# Nanobody mutations at the interface with AbiQ

The target was protein AbiQ from the bacterial order Eubacteriales. The site lay along its N-terminal strand and the neighbouring strands, loops and helix.

Target sequence: MEFDVDVRLLSQQFVDDYPSSLYPEFMHKHARPYACLLIDTHEDYIISIPFRSSIHHNHAFLFSGTQRSKSTRSGLDYTKLVLIQKLEYIDNSAALVDNDEYKETRTNIVKIVNQMSKYIDDYVNHMKGTQLLHPREFSRRYRYPTLKYFHDILGIESSAEP

Starting nanobody: QVQLQESGGGLVQAGGSLKLSCTASGLTLSKYRNGWFRQIARKKREFVASITGRLGGTNYLDSVKGRFIISRDDAKNTLYLQMNSLKPEDTAVYYCAAIPAYSFSDDPEEYAYWGQGTQVTVSS

A model of the two together, with the target as the first chain:
């Protein structure tokens, strides 16, 4: 599996184009770092996953060996991912992340890629009708996902009647 | 075998410019995070600039931001460092180095492949 990873901020242009009044599920904190992933199985977009604390679900990679993880459920939250096709949405400046979180992310990057890819693929397969989840299971997994904002990038028809 | 070979070093007066090159064989630079590092006398190697794989994101040491520009020509498998407004404190041996792109590190201790270095001397 080939993939590239970097840790970046999202740019002011992203914030301007995706304001919180229209996109309330996005993380809106200034200076929030994202793990930005370009992987060969999803090569049409960059997958940006926010570092955050206070994750109260299991659709995330949760840190276990970091200082912050001693007091809060912190990690990379797949439900808040952003799909990017314009490099101008990724800030050229390096994002600051605690060294222990960098290390745990690097150590587990293959697991993170696999979990994140499955989270996206299960959503897409359900929405396209190629592999349906039970409605209650779908509603539980994708209650407030950011993925709903990226149907055009994901190739999901918004209102098609078969 | 992997080889990284630097060129373009030399003696330059303060305020001048140099462009360093690093040609790779045995690996494809665009599949790696590529970095320039420098070593002053007997001090530890210090990070100067990096460019990541296909994402193309760049990082710079604060003291070189706005003066140095890292770039890569994928067709020539060659990494560059354009050094402008050079100062005597930029005098060092400059090294190119590579680490897999998924490692996203600028720590010289984590880099796997290194060139032999090229001397840059900036006179006052």
């Amino acid at each position: 599996m080939e993939f590239d990873v970097d840790v970046r901020l999202l740019s002011q242009q992203f914030v301007d184009d995706y304001p919180s009044s229209l996109y309330p599920e996005f993380m809106h904190k200034h200076a929030r770092p994202y793990a930005c992933l370009l992987i060969d199985t999803h090569e049409d977009y960059i997958i940006s996953i926010p570092f955050r604390s206070s994750i109260h679900h299991n659709h995330a990679f949760l840190f276990s060996g970091t200082q912050r993880s001693k007091s809060t459920r912190s990690g990379l939250d797949y439900t808040k991912l952003v799909l990017i096709q314009k490099l101008e949405y990724i800030d050229n400046s390096a994002a600051l992340v605690d060294n222990d979180e960098y290390k745990e992310t690097r150590t587990n990057i293959v697991k993170i890629v696999n979990q994140m890819s499955k989270y996206i693929d299960d959503y897409v397969n359900h929405m396209k009708g190629t592999q349906l989840l039970h409605p209650r299971e779908f509603s539980r997994r994708y209650r407030y996902p950011t993925l709903k904002y990226f149907h055009d990038i994901l190739g999901i028809e918004s209102s098609a009647e078969p | 075998q992997v080889q990284l070979q630097e060129s373009g070093g030399g003696l330059v007066q303060a305020g001048g410019s140099l462009k360093l090159s690093c040609t790779a064989s045995g690996l494809t630079l665009s599949k790696y995070r590529n970095g320039w590092f420098r070593q002053i006398a007997r001090k530890k190697r210090e990070f100067v600039a990096s460019i990541t794989g296909r994402l193309g994101g760049t990082n710079y040491l604060d003291s070189v931001k706005g003066r140095f520009i890292i770039s890569r020509d994928d067709a020539k498998n060659t990494l560059y460092l354009q050094m402008n407004s050079l100062k005597p404190e930029d005098t060092a041996v400059y090294y190119c180095a590579a680490i897999p792109a998924y490692s996203f590190s600028d720590d010289p201790e984590e880099y796997a492949y290194w060139g032999q270095g090229t001397q840059v001397t900036v006179s006052s």

Residues were numbered sequentially along each chain, without an antibody numbering scheme. All structures and binding changes were computer predictions, and none was measured.

## 1. L55V

The binder's Leu55, in CDR2, lay against target Asp4, Val5, Leu38 and Ile46 and formed a backbone hydrogen bond with Asp4. The variant ranked lower than the starting design. Valine retained only the packing against Asp4, probably because it was too short to reach the hydrophobic patch beyond.

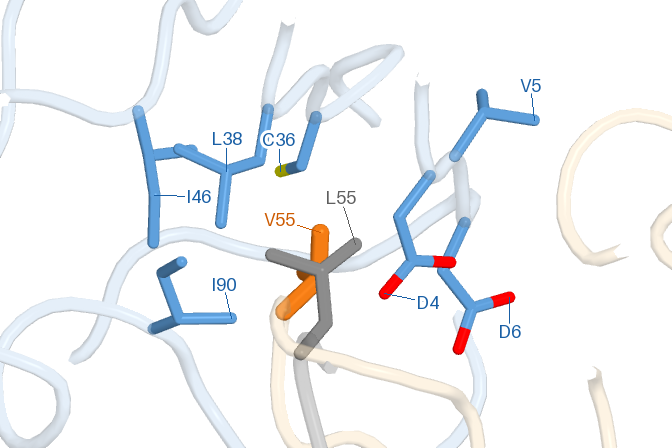
L55V near target Asp4, Val5, Leu38 and Ile46, with the old side chain gray, the new one orange and target residues blue. Here and below, any dashes link polar atoms that lie close in one sampled model; the text follows the consensus of the predictions, so the two can differ.

## 2. T58Y/N59R/F104R

Binder Thr58 (through a backbone contact) and Asn59 hydrogen-bonded to target Arg8, while Phe104 in CDR3 rested against target Val5, Tyr102, Thr105 and Arg106. Predicted affinity fell sharply. No reliable pose emerged, but placing arginines near the target's Arg8 and Arg106 may have caused repulsion.

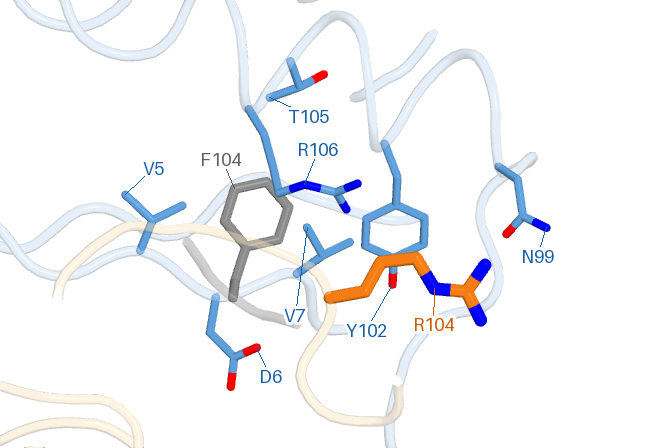
F104R, overlaid on the earlier pose, with target Val5, Tyr102, Thr105 and Arg106.

## 3. R33D

The binder's Arg33, in CDR1, formed a salt bridge with target Asp6, although it also sat near the like-charged Arg8. The modelled interaction became much weaker, and the binder's placement was uncertain. Reversing the charge probably turned attraction to Asp6 into repulsion.

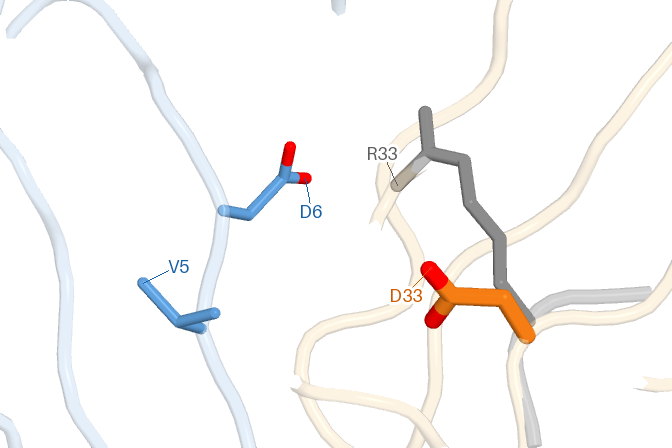
R33D beside target Val5 and Asp6.

## 4. R33N/N59G/S103T

These mutations replaced the binder's partners for target Asp6 (Arg33) and Arg8 (Asn59), along with Ser103, which grazed target Arg106. The variant ranked lower. Its contacts could not be assigned, though losing the Asp6 salt bridge would fit the R33D result.

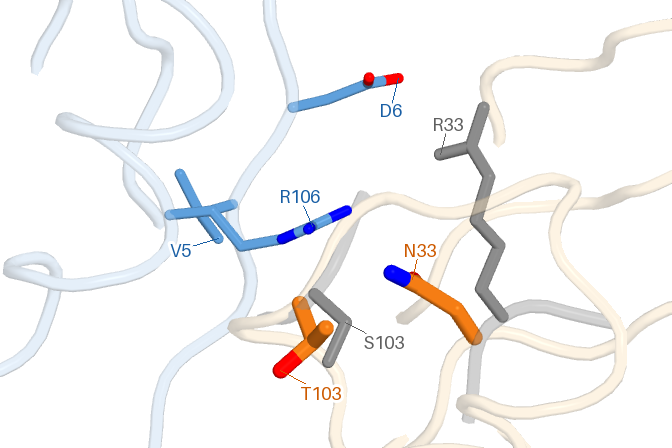
R33N and S103T with target Val5, Asp6 and Arg106.

## 5. R54N/T58E/N59F

Binder Arg54 engaged target Asp4 through packing, a salt bridge and a backbone hydrogen bond, and Thr58 and Asn59 bonded to target Arg8. A large drop in predicted affinity followed, with no dependable pose. Removing a positive charge and adding a negative one may have suited this acidic strand poorly.

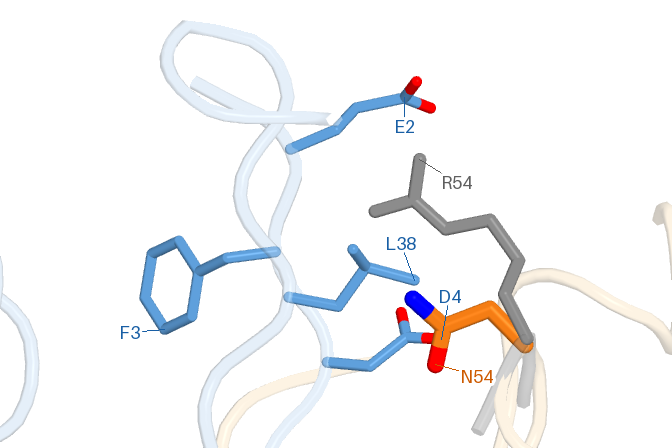
R54N, overlaid on the earlier pose, with target Glu2, Phe3, Asp4 and Leu38.

## 6. G53S/R54L/F104Y

Binder Gly53 lightly touched target Asp4, Arg54 paired with that same aspartate, and Phe104 lay between target Val5 and the helix bearing Tyr102. This combination ranked far lower and could not be placed reliably. Leucine could not form a salt bridge, but its effect was inseparable from those of the other mutations.

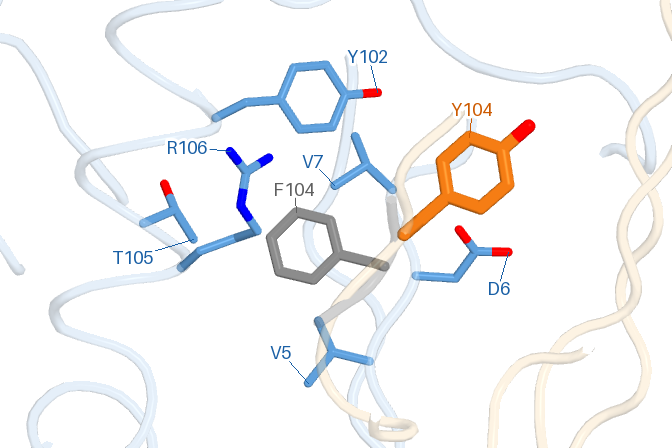
F104Y, overlaid on the earlier pose, with target Val5, Tyr102, Thr105 and Arg106.

## 7. G53Y/G57A/F104R

Binder Gly53 skimmed target Asp4, Gly57 skimmed Asp6, Arg8 and Asn92, and Phe104 contacted Val5 and the helix. The modelled interaction weakened greatly. The pose was unresolved, leaving crowding at position 53 and a charge in Phe104's largely nonpolar site as possible causes.

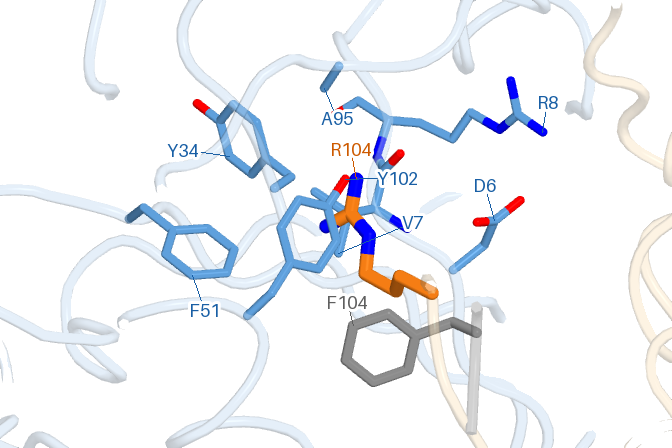
F104R, overlaid on the earlier pose, with target Asp6, Val7, Arg8 and Tyr102.

## 8. K31L/L55F/Y102V

Binder Lys31 formed a salt bridge with target Glu2, Leu55 occupied the patch around Leu38, and the binder's Tyr102 leaned on target Phe3. Predicted affinity fell steeply, and no trustworthy pose remained. A rigid ring at position 55 may have fitted poorly, although the lost charge or the smaller residue at 102 could also have mattered.

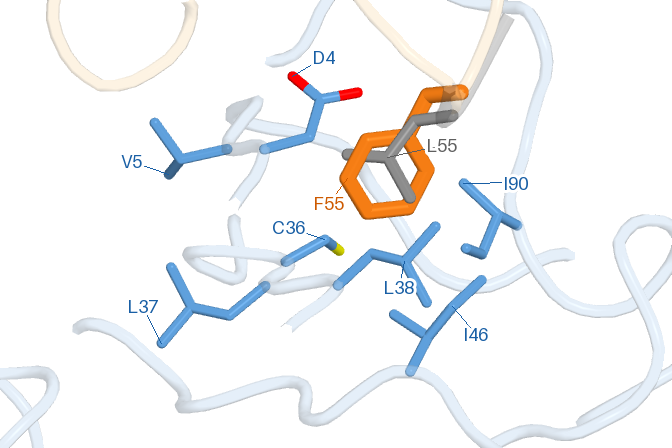
L55F among target Val5, Cys36, Leu38 and Ile46.

## 9. R54H/A101Q/E110P

Binder Arg54 and Ala101 both contacted target Asp4, and Glu110 paired with target Arg106. The variant ranked much lower. Its binding mode was uncertain, but it gave up charged partners on both CDR2 and CDR3, and proline may have distorted the latter loop.

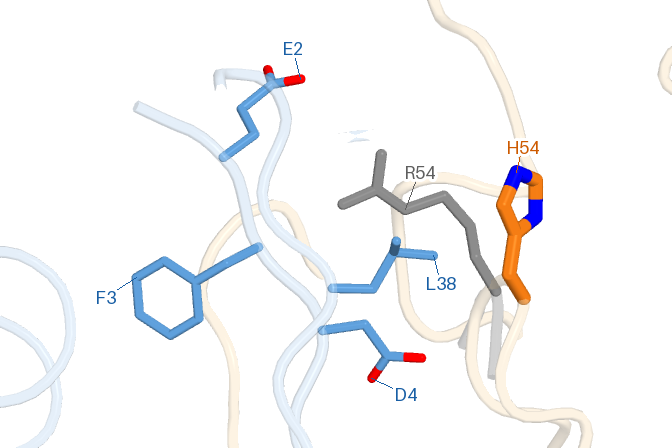
R54H near target Glu2, Phe3, Asp4 and Leu38.

## 10. G53V

The binder's Gly53 made only glancing contact with target Asp4. With valine there, the modelled interaction got weaker and the pose became unreliable. The turn may have needed glycine's flexibility or lacked room for a branched side chain.

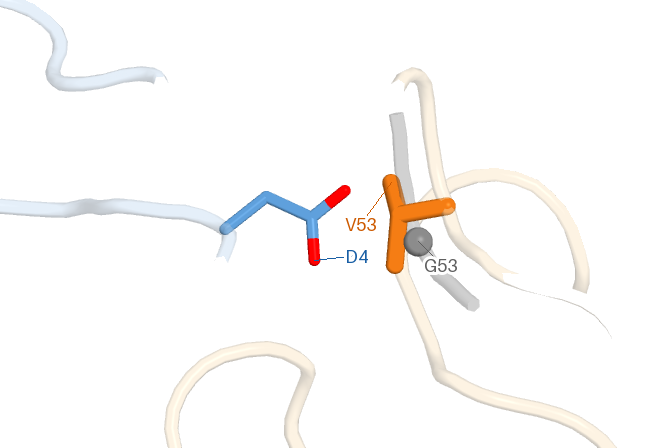
G53V next to target Asp4.

## 11. G53N/A101Y/Y102W

Binder Gly53 and Ala101 bordered target Asp4, and the binder's Tyr102 touched target Phe3. Predicted affinity fell. No firm contacts were available to explain this, though enlarging all three residues may have crowded the target strand.

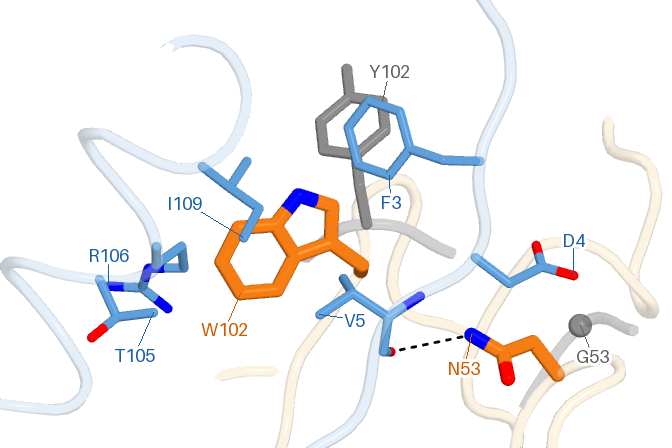
Y102W and G53N with target Phe3, Asp4, Val5 and Ile109.

## 12. K31N/Y102F/F104W

Binder Lys31 paired with target Glu2, while the binder's Tyr102 and Phe104 covered target Phe3, Val5 and the adjacent helix. This variant ranked lower, without a well-defined pose. The lost salt bridge or tryptophan's bulk could have been responsible.

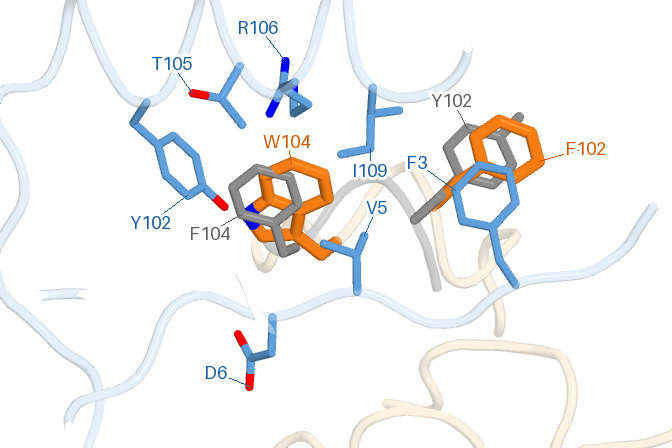
F104W and Y102F with target Phe3, Val5, Tyr102 and Arg106.

## 13. L55N

The binder's Leu55 supplied nonpolar contact with target Val5, Leu38 and Ile46. Asparagine made the modelled interaction far weaker and left the placement uncertain. Since the two residues are similar in size, the likely cause was a polar amide facing a hydrophobic surface. The starting nanobody remained the best design so far.

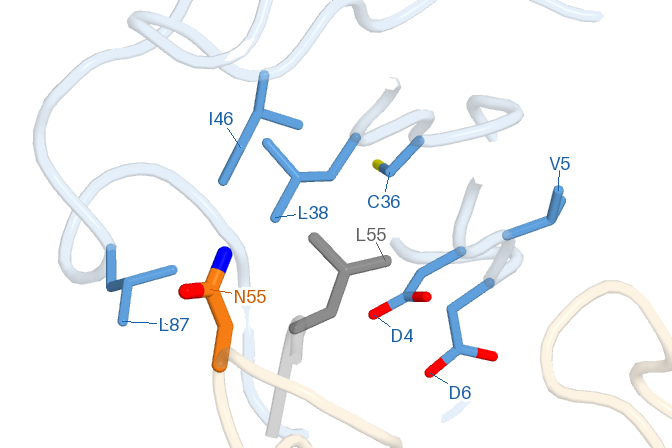
L55N, overlaid on the earlier pose, with target Val5, Leu38 and Ile46.

## 14. G57E/Y102A/S103A

Binder Gly57 brushed target Asp6, Arg8 and Asn92, the binder's Tyr102 met target Phe3, and Ser103 brushed Arg106. Predicted affinity dropped markedly. With no credible pose the cause was unclear, although glutamate may have been repelled by the target's Asp6.

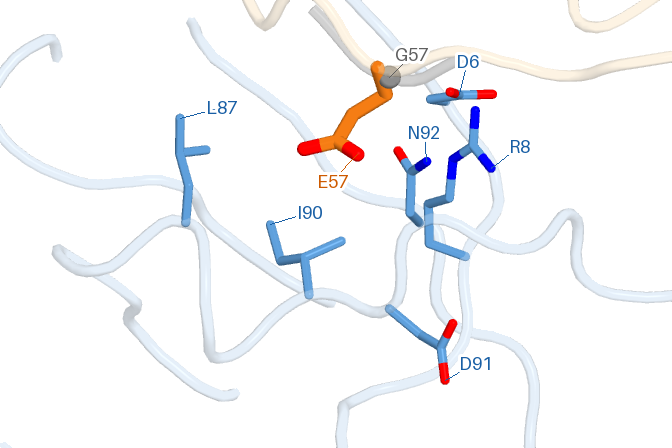
G57E, overlaid on the earlier pose, with target Asp6, Arg8, Ile90 and Asn92.

## 15. L55M/Y102S/F104L

Binder Leu55 sat on the patch around target Leu38, the binder's Tyr102 on target Phe3, and Phe104 between target Val5 and the helix. The variant ranked far higher and became the best design so far, with all three mutations carried forward.

Met55 kept leucine's packing partners and also reached target Cys36, and Ser102 still touched Phe3. Leu104 contacted target Val5, Asp6, Val7, Tyr102 and Arg106 and made a backbone hydrogen bond with that tyrosine. Binder Ala101 gained a backbone-to-backbone hydrogen bond with target Val5. Flexible methionine may have fitted the patch better, and smaller CDR3 side chains may have let the loop settle against the strand, but no mutation could be credited individually.

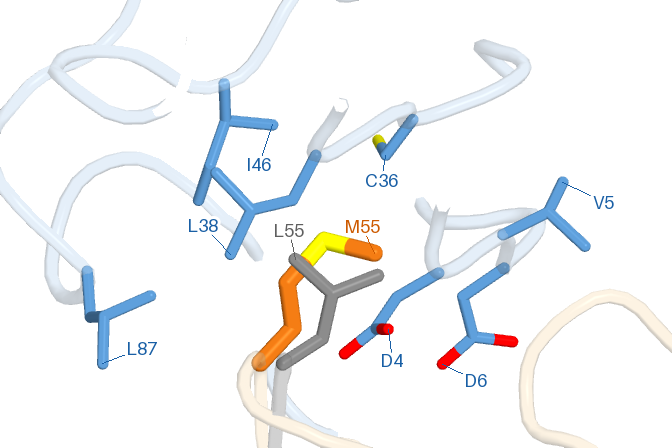
L55M among target Val5, Cys36, Leu38 and Ile46.

## 16. G57L

The binder's Gly57, only marginally in contact with target Asp6, Arg8 and Asn92 in the starting design, was mutated in the L55M/Y102S/F104L background. Predicted affinity rose, and the mutation was kept.

Leu57 packed against target Arg8 and Ile90, probably covering nonpolar surface that glycine had left open. Binder Thr52, Gly53 and Met55 gained hydrogen bonds to target Asp4, the latter two involving backbone, while Ala101 lost its bond to Val5. The earlier alanine and glutamate at this position had come with other mutations, so they had not shown that glycine was required.

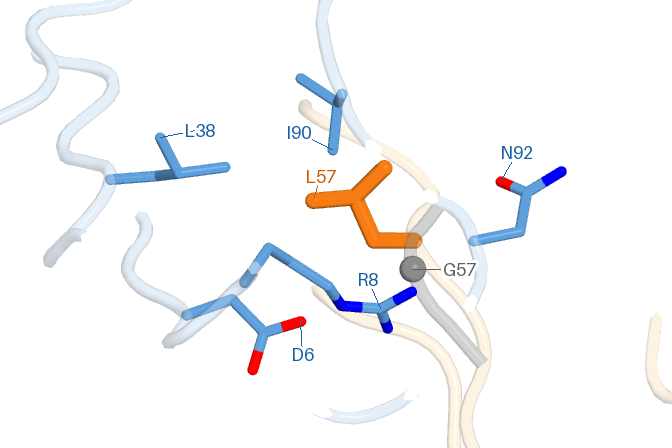
G57L with target Asp6, Arg8, Leu38 and Ile90.

## Final design and the target's preferences

The best design overall was L55M/G57L/Y102S/F104L, which ranked far higher than the start and had a confidently modelled interface.

Final nanobody: QVQLQESGGGLVQAGGSLKLSCTASGLTLSKYRNGWFRQIARKKREFVASITGRMGLTNYLDSVKGRFIISRDDAKNTLYLQMNSLKPEDTAVYYCAAIPASSLSDDPEEYAYWGQGTQVTVSS

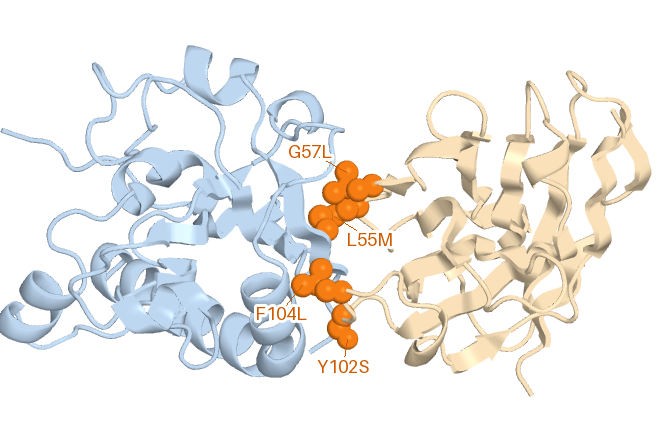
The final complex, with the target pale blue, the binder pale orange and side chains differing from the start as orange spheres.

The predictions favored a binder that gripped the target strand from Phe3 to Arg8 with both CDR2 and CDR3. Binder residues 52 to 55 hydrogen-bonded to target Asp4, and Thr58 to Arg8. Glycine was preferred at binder position 53, as every variant replacing it ranked lower.

Nonpolar side chains flanked these bonds. Binder position 55 favored leucine or methionine, long enough to reach target Val5, Leu38 and Ile46, and position 57 favored leucine against Arg8 and Ile90. In CDR3, the best design combined a small Ala101 and Ser102 with Leu104 between the target's strand and helix, although these preferences were never isolated.

Complementary charges completed the interface. Binder Arg33 paired with target Asp6, Glu110 with Arg106, and Arg54 with Asp40 in place of its original salt bridge to Asp4. The clearest things to avoid, according to the predictions, were an acid at binder position 33, a short or polar residue at 55 and valine at 53. Arginine or larger aromatics at 104 and replacements of Arg54 also fared poorly, but were tested only alongside other mutations.